Interviewer: What is the starting design, and how does it sit? It is a nanobody against a heparinase II/III-family protein from Gammaproteobacteria, possibly one domain of it.

Target: MKIFTIDESTKNPLELTQVKGHLWKAPQEVEALAKNGKLWHLIGWHDSKQFGFYHKRKAVTINLREVEIVSINYMTRAKGKGWVALEVKYHDNVGVYPILESKTYKKEALEWCMEKIEVLQEAIGLEIEVNNYGHDC

Starting nanobody: QVQLQESGGGLVQAGGSLRLSCAASGSNGSITTSGWYRQAPGKQREFVAISDGDLSFAAGSVKGRFTISRDNAKNTVYLQMNSLEPEDTAVYYCNVMIQKTSYWGQGTQVTVSA

Predicted starting complex, target first:
């Protein structure tokens, strides 16, 4: 198992999203490490079967074999709010789910994703696409 | 059907430069996001550079040496690689998003000799 501190700052603009498609637990080793650290630290981890994140006492765990792709996807603002998210697409048309998101497009949220893309890839053990969906009307 | 044609790879001496091209055809849509990734033998494919047309970003290991650009009239994405080092040796893949669908190139070999 490899464990990463992805962000130690208080300025992370994304929130960890516990949707029904994710497992809301982390391994005991990850939780123990996170409990000894700062509340706002974003922790990532992976092993041969799974990857996940821990942030502000919330956990998300995802099985690698179910993953088709992980992407930073975003939609810029026009008349609506836009959004920025790290998302997982599952195989077999199960769906696309946010992992980390800002429910409003903010330039600093996209910039944070780009600054962190290398450590995010290391933390999950997968490459990450970046996709601009245009702007909302 | 969208097709990606990658070119510009090859053998170059350390300190040299290459420009990779990735031309998209078979679609009426424009590229919204473009990126370059690379895979060295026995390693995981890694991020190199991305652009959405307004913002661009490069991996820390290539920052200041590699520049992503595009020509929207030709639906073509470029990676300018300067000050090449042997550790830049890899197969380079382009990735583009067109009409909300992501496409990958087949890869082009870049080899940097000492």
């Amino acid at each position: 198992m490899k464990i990463f501190t992805i962000d130690e700052s208080t300025k992370n603009p994304l929130e960890l999203t516990q949707v029904k498609g994710h497992l809301w637990k982390a391994p005991q080793e990850v939780e123990a490490l996170a409990k000894n650290g700062k509340l706002w630290h974003l922790i990532g981890w992976h092993d041969s079967k799974q990857f996940g994140f821990y942030h502000k006492r919330k956990a998300v765990t995802i099985n690698l074999r179910e993953v088709e792709i992980v992407s930073i996807n975003y939609m810029t603002r026009a008349k609506g709010k836009g959004w920025v998210a790290l998302e997982v697409k599952y195989h077999d048309n199960v769906g696309v789910y946010p992992i980390l998101e800002s429910k409003t497009y903010k330039k600093e949220a996209l910039e944070w994703c780009m600054e962190k893309i290398e450590v995010l890839q290391e933390a999950i053990g997968l490459e990450i696409e970046v996709n601009n969906y245009g702007h909302d009307c | 059907q969208v097709q990606l044609q990658e070119s510009g790879g090859g053998l170059v001496q350390a300190g040299g430069s290459l420009r990779l091209s990735c031309a998209a055809s078979g679609s009426n849509g424009s590229i919204t996001t473009s990126g370059w990734y690379r895979q060295a033998p026995g390693k995981q494919r890694e991020f190199v550079a991305i652009s959405d047309g307004d913002l661009s970003f490069a991996a820390g290991s290539v920052k200041g040496r590699f520049t992503i650009s595009r020509d929207n009239a030709k639906n073509t994405v470029y990676l300018q690689m300067n000050s090449l080092e042997p550790e830049d040796t890899a197969v380079y893949y382009c990735n583009v998003m067109i009409q909300k669908t992501s496409y990958w190139g087949q890869g082009t070999q870049v080899t940097v000799s000492a």

Designer: Structures and binding changes here are all computed predictions, not observations. Numbering runs sequentially along each chain. The nanobody's CDR1 and CDR3 meet a target strand, Glu129 to Asn132, while CDR2 lies against a helical face, Lys107 to Glu118. Framework Arg45 forms a salt bridge with the target's Glu127.

Interviewer: What does Q99G do? Gln99, in CDR3, has no stable contact with the target.

Designer: It is predicted to weaken binding, and the variant cannot be placed reliably. Glycine may loosen the loop, though contacts offer no explanation. The starting design remains the parent, the best so far.

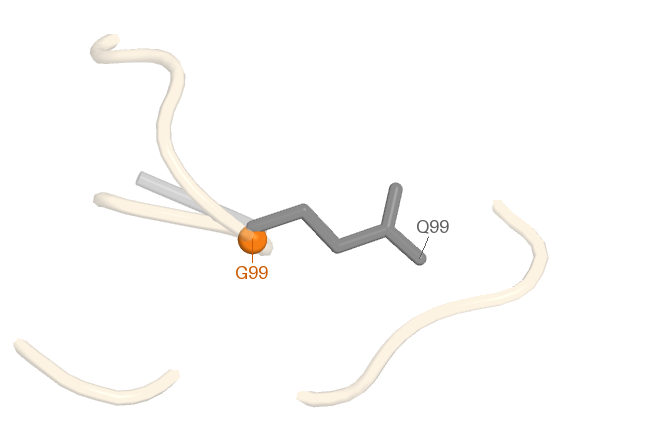
Q99G, with no target residue near enough to draw; close-ups show old side chains gray, new ones orange and target residues blue. Only one of the repeated predictions is pictured each time, with dashes for its possible hydrogen bonds; the description keeps to bonds found in a majority of the models.

Interviewer: And T32A? Thr32, in CDR1, hydrogen-bonds to the backbone of the target's Asn132.

Designer: Predicted binding is weaker, with an uncertain pose. Alanine has no hydroxyl, so this strand may need a polar partner here.

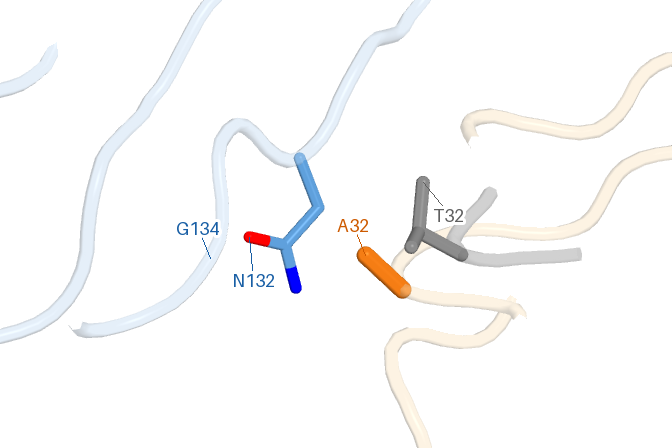
T32A beside the target's Asn132 and Gly134.

Interviewer: What about T33Q with Q99G? Gln99 lacks a steady partner, but CDR1's Thr33 rests against the target's Asn131 and bonds to the Asn132 backbone.

Designer: A predicted loss, without a dependable pose. Since Q99G loses alone, this says little about Gln33.

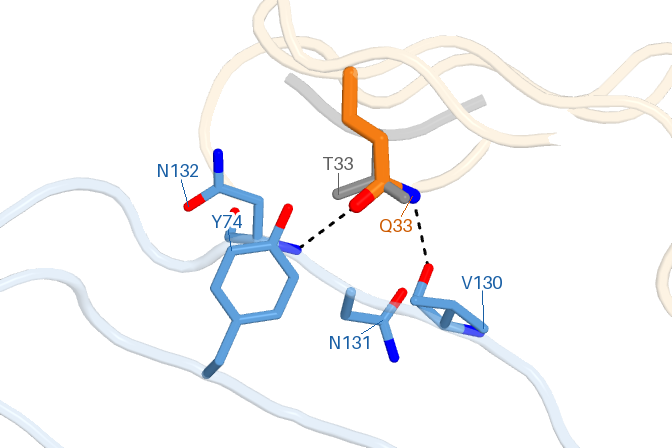
T33Q with the target's Tyr74, Val130, Asn131 and Asn132.

Interviewer: Suppose T33N replaces that same threonine, alongside F57Y? Phe57, in CDR2, lies against the target's Met114.

Designer: Predicted affinity is lower, and the placement is unclear. Asparagine might fit the strand poorly, or tyrosine's hydroxyl might disturb a nonpolar contact.

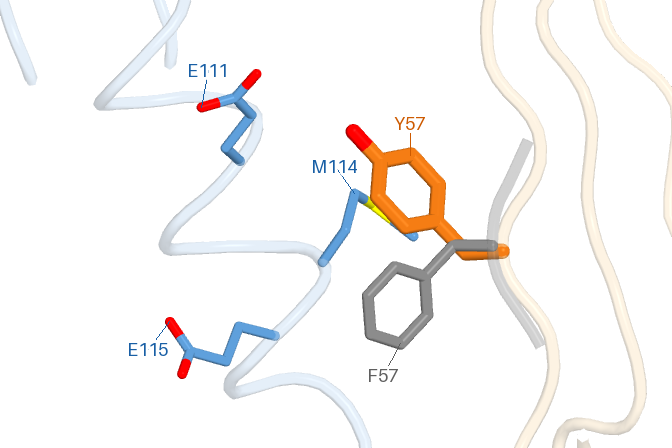
F57Y near the target's Glu111, Met114 and Glu115.

Interviewer: And F57Y, at that Met114 contact, with N95G? Asn95, in CDR3, holds no target residue steadily.

Designer: This pair is also predicted to weaken binding, with no trustworthy pose. Tyrosine is common to both losses, but never appears alone, so its role is uncertain.

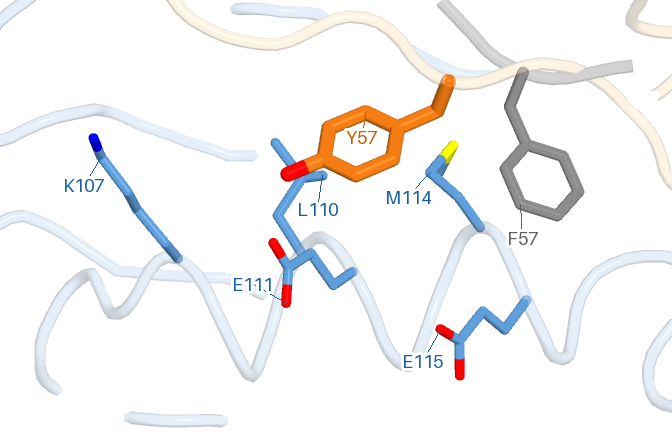
F57Y with the target's Lys107, Leu110, Glu111, Met114 and Glu115.

Interviewer: How do M97I and K100N fare in CDR3? Met97 packs against the target's Asn131 and Tyr133, and Lys100 grazes Tyr133.

Designer: Predicted binding is weaker, and the pose is unresolved. Branched isoleucine may fit badly, or asparagine at 100 may be too short. The starting design is still the parent.

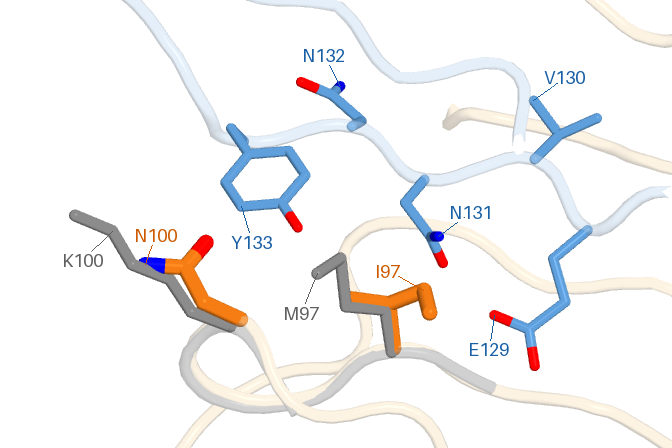
M97I and K100N, overlaid on the parent's pose, beside target residues Glu129 to Tyr133.

Interviewer: What about T32N with T33Q? Both threonines bond to the target's Asn132 backbone, and Thr33 also touches Asn131.

Designer: Together they are predicted to strengthen binding, and this variant becomes the parent. Gln33 hydrogen-bonds to the backbone of the target's Val130 and Asn132 and lies against Asn131 and Asn132, while Asn32 only brushes Asn132. The target's Glu129 gains packing from the binder's Tyr37 and a salt bridge from Arg45, but loses its hydrogen bond with Trp104. An amide can both donate and accept hydrogen bonds, so glutamine's longer reach plausibly suits an exposed strand edge, though neither edit is isolated.

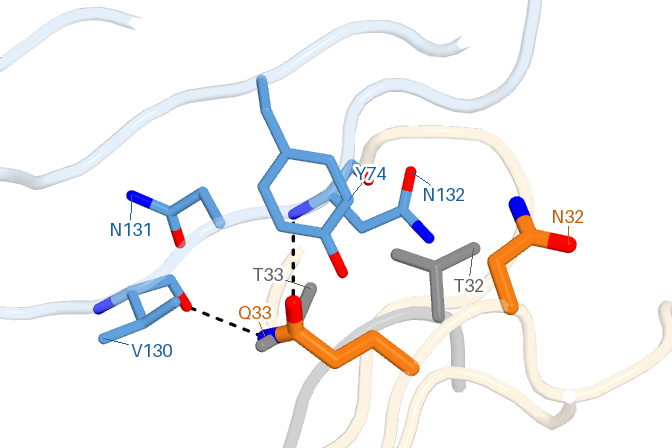
T32N and T33Q with the target's Tyr74, Val130, Asn131 and Asn132.

Interviewer: On that parent, what do Q99G and K100R do? Gln99 has no lasting contact, and Lys100 just reaches the target's Tyr133.

Designer: They give a predicted gain, and both are carried forward. Gly99 lightly touches the target's Asn132 and Tyr133, and Arg100 its Met75 and Tyr133. The binder's Asn32 adds a backbone hydrogen bond to Asn132, and Asp54 a salt bridge to the target's Lys107, while some contacts with Val130 and Glu118 disappear. Q99G was a predicted loss earlier, so its flexibility may be useful only alongside arginine or the altered CDR1.

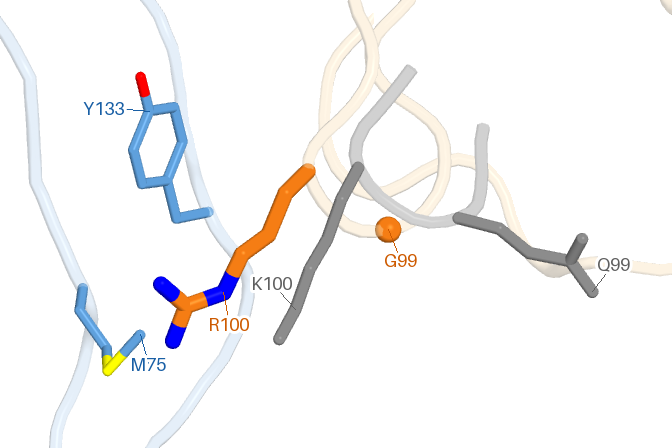
Q99G and K100R near the target's Met75 and Tyr133.

Interviewer: And D52N? Asp52, in CDR2, hydrogen-bonds to the target's Tyr74.

Designer: Predicted binding is much weaker, with no reliable placement, so the parent stays. Asparagine has a similar shape but no charge. This parent may depend on the carboxylate, a stronger hydrogen-bond acceptor.

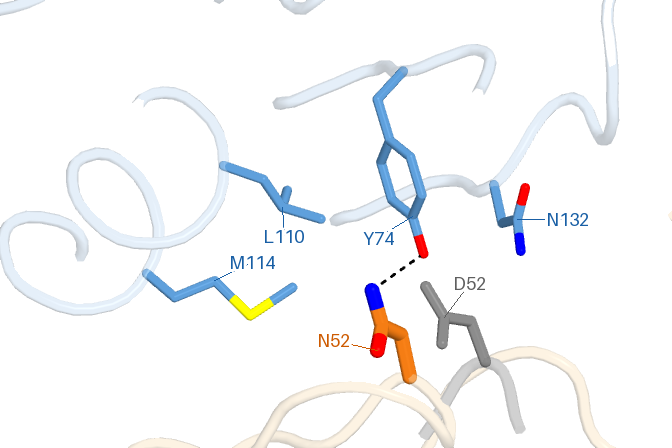
D52N among the target's Tyr74, Leu110, Met114 and Asn132.

Interviewer: What of L55F with R100Q? Leu55, in CDR2, leans on the target's Lys107, and Arg100 skims its Met75 and Tyr133.

Designer: Predicted affinity is lower. Phe55 reaches both Lys107 and Leu110 on the target, but Gln100 keeps no steady contact, and the binder's Asp54 loses its salt bridge. The extra packing, here and elsewhere, apparently fails to compensate, though either edit could be responsible.

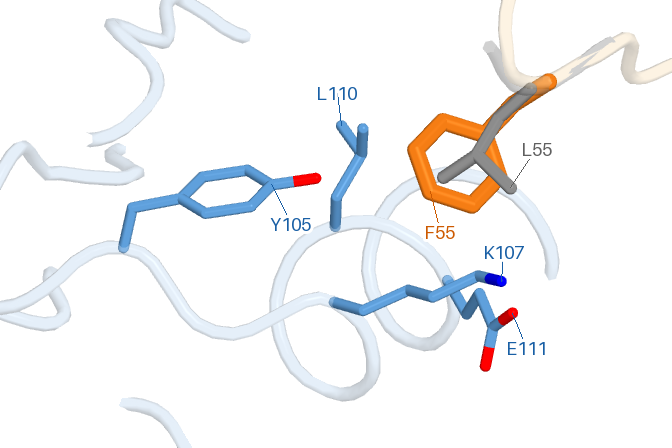
L55F with the target's Tyr105, Lys107, Leu110 and Glu111.

Interviewer: How about D54N with F57G, both in CDR2? Asp54 pairs with the target's Lys107, and Phe57 covers its Leu110, Glu111 and Met114.

Designer: That is a large predicted loss, and no clear pose emerges. The edits remove a charge pair and an entire aromatic ring, probably leaving little to hold CDR2 against the helix.

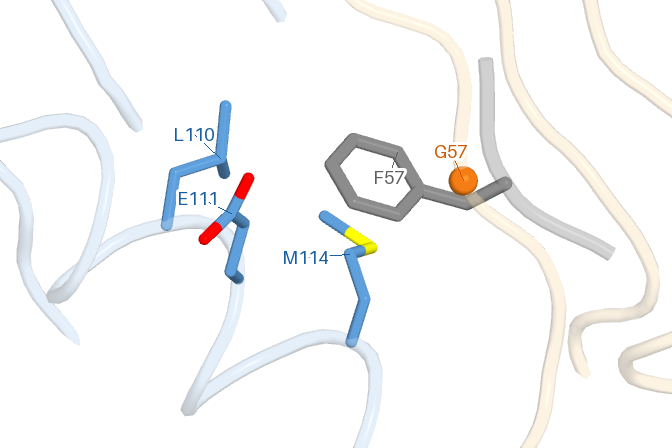
F57G opposite the target's Leu110, Glu111 and Met114.

Interviewer: And S34M? Ser34, in CDR1, makes no sustained target contact.

Designer: It is predicted to strengthen binding greatly, giving a new parent. Met34 has no steady target contact either. The binder's Phe47 and Ala59 regain packing on the target's Val130 and Glu118, respectively. However, the binder's Asp52 and Asp54 lose their bonds, and its Glu46 approaches the like-charged Glu118. These contacts do not explain so large a gain; methionine may fill space within the nanobody and steady its binding face.

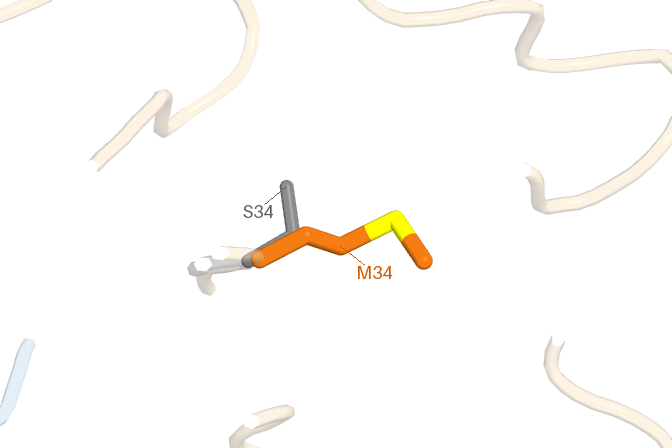
S34M, with no target residue close enough to be drawn.

Interviewer: What happens with D52N and D54E? Asp52 now only brushes the target's Tyr74 and Asn132, and Asp54 has no stable partner.

Designer: Predicted binding is about the same, so the parent stays. Asn52 hydrogen-bonds to Tyr74, Glu54 finds no steady partner, and the binder's Arg45 loses its hold on the target's Glu127. The earlier cost of D52N seems to depend on context: this parent may no longer rely on Asp52, or Glu54 may compensate.

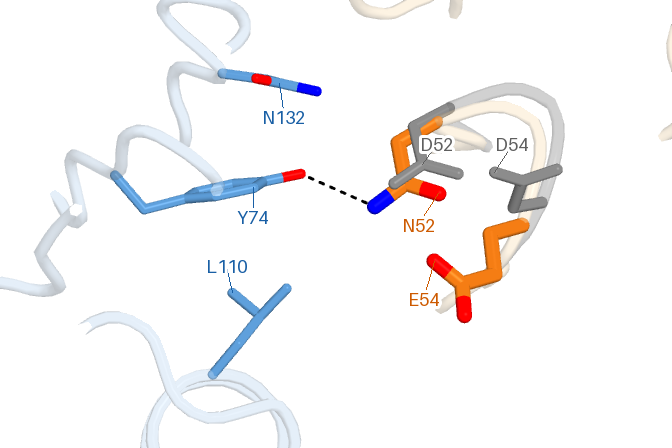
D52N and D54E with the target's Tyr74, Leu110 and Asn132.

Interviewer: And A58Y with M97N? Ala58, in CDR2, has no regular target contact, while Met97 rests on the target's Asn131 and Tyr133.

Designer: Predicted affinity is essentially unchanged, and neither edit is kept. Tyr58 makes no steady contact. Asn97 gives up Tyr133 but hydrogen-bonds to Asn131 and the Asn132 backbone. The binder's Gln33 loses its own bond to that backbone and, like Asp52, gains one to the target's Tyr74. This looks like an even trade.

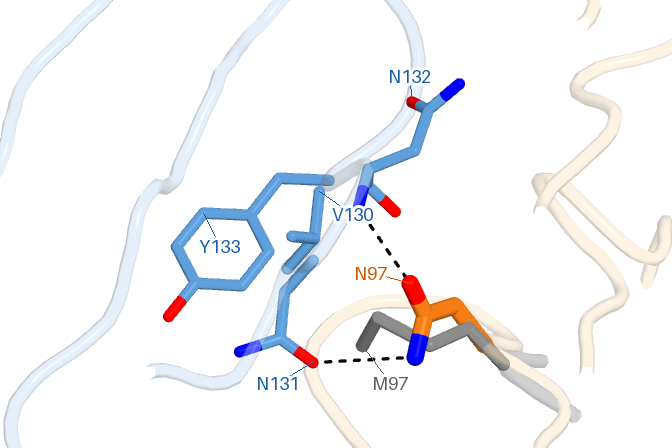
M97N beside the target's Val130, Asn131, Asn132 and Tyr133.

Interviewer: What if M97N, replacing the same strand contacts, comes with D54E at the unpartnered Asp54?

Designer: Again there is no appreciable predicted gain or loss. Glu54 just grazes the target's Lys107, Asn97 forms the same bonds, and Gln33 switches partners as before. The two binder amides may compete for the target's Asn132 backbone.

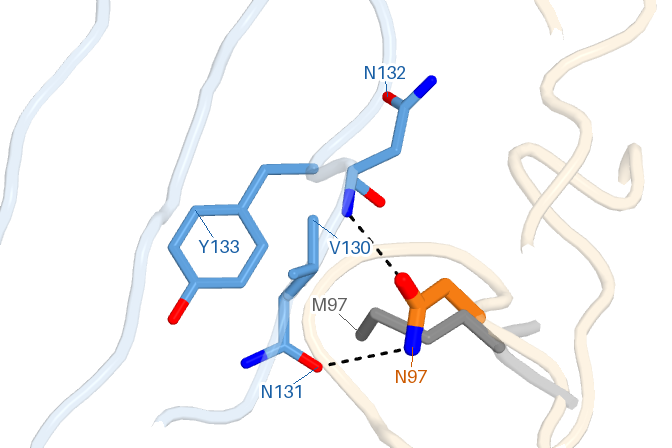
M97N, from the variant with D54E, near target residues Val130 to Tyr133.

Interviewer: Which design comes out best overall?

Designer: The one carrying T32N, T33Q, S34M, Q99G and K100R. Its predicted binding is much stronger than the starting design's, and its interface is modelled with confidence.

Final nanobody: QVQLQESGGGLVQAGGSLRLSCAASGSNGSINQMGWYRQAPGKQREFVAISDGDLSFAAGSVKGRFTISRDNAKNTVYLQMNSLEPEDTAVYYCNVMIGRTSYWGQGTQVTVSA

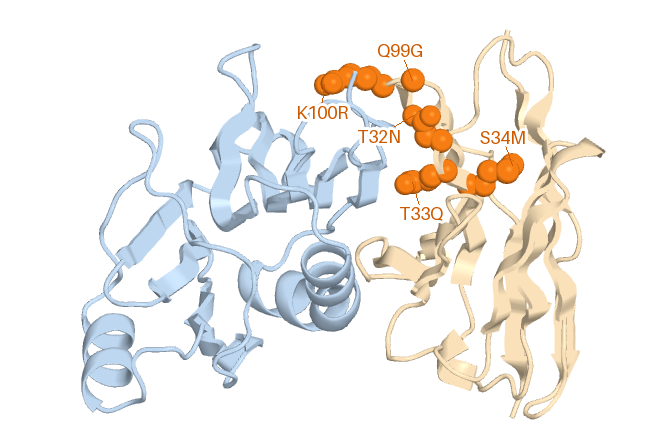
The final complex, with the target pale blue, the binder pale orange and side chains that differ from the start as orange spheres.

Interviewer: So what does this target want from a binder?

Designer: The predictions favor hydrogen-bonding side chains along the target's strand, with the binder's Asn32 and Gln33 engaging the backbone at Val130 and Asn132. The target's helical face takes nonpolar packing from Phe47, Leu55 and Phe57. Its acidic Glu127 and Glu129 pair with the binder's Arg45, and its Glu118 hydrogen-bonds with Gly60 and Ser61, although none of the framework positions is varied. The binder's Met97 and Arg100 cover the target's Tyr133, with asparagine tolerated at 97. Methionine is strongly favored at binder position 34, apparently for indirect support.

In the binder, the predictions argue against alanine at 32 and against losing the Phe57 ring and Asp54 charge together. They also suggest caution with tyrosine at 57 and shorter, neutral residues at 100, though these appear only in pairs. Glycine at 99 and asparagine at 52 depend on the surrounding sequence, and extra contacts alone do not ensure stronger predicted binding.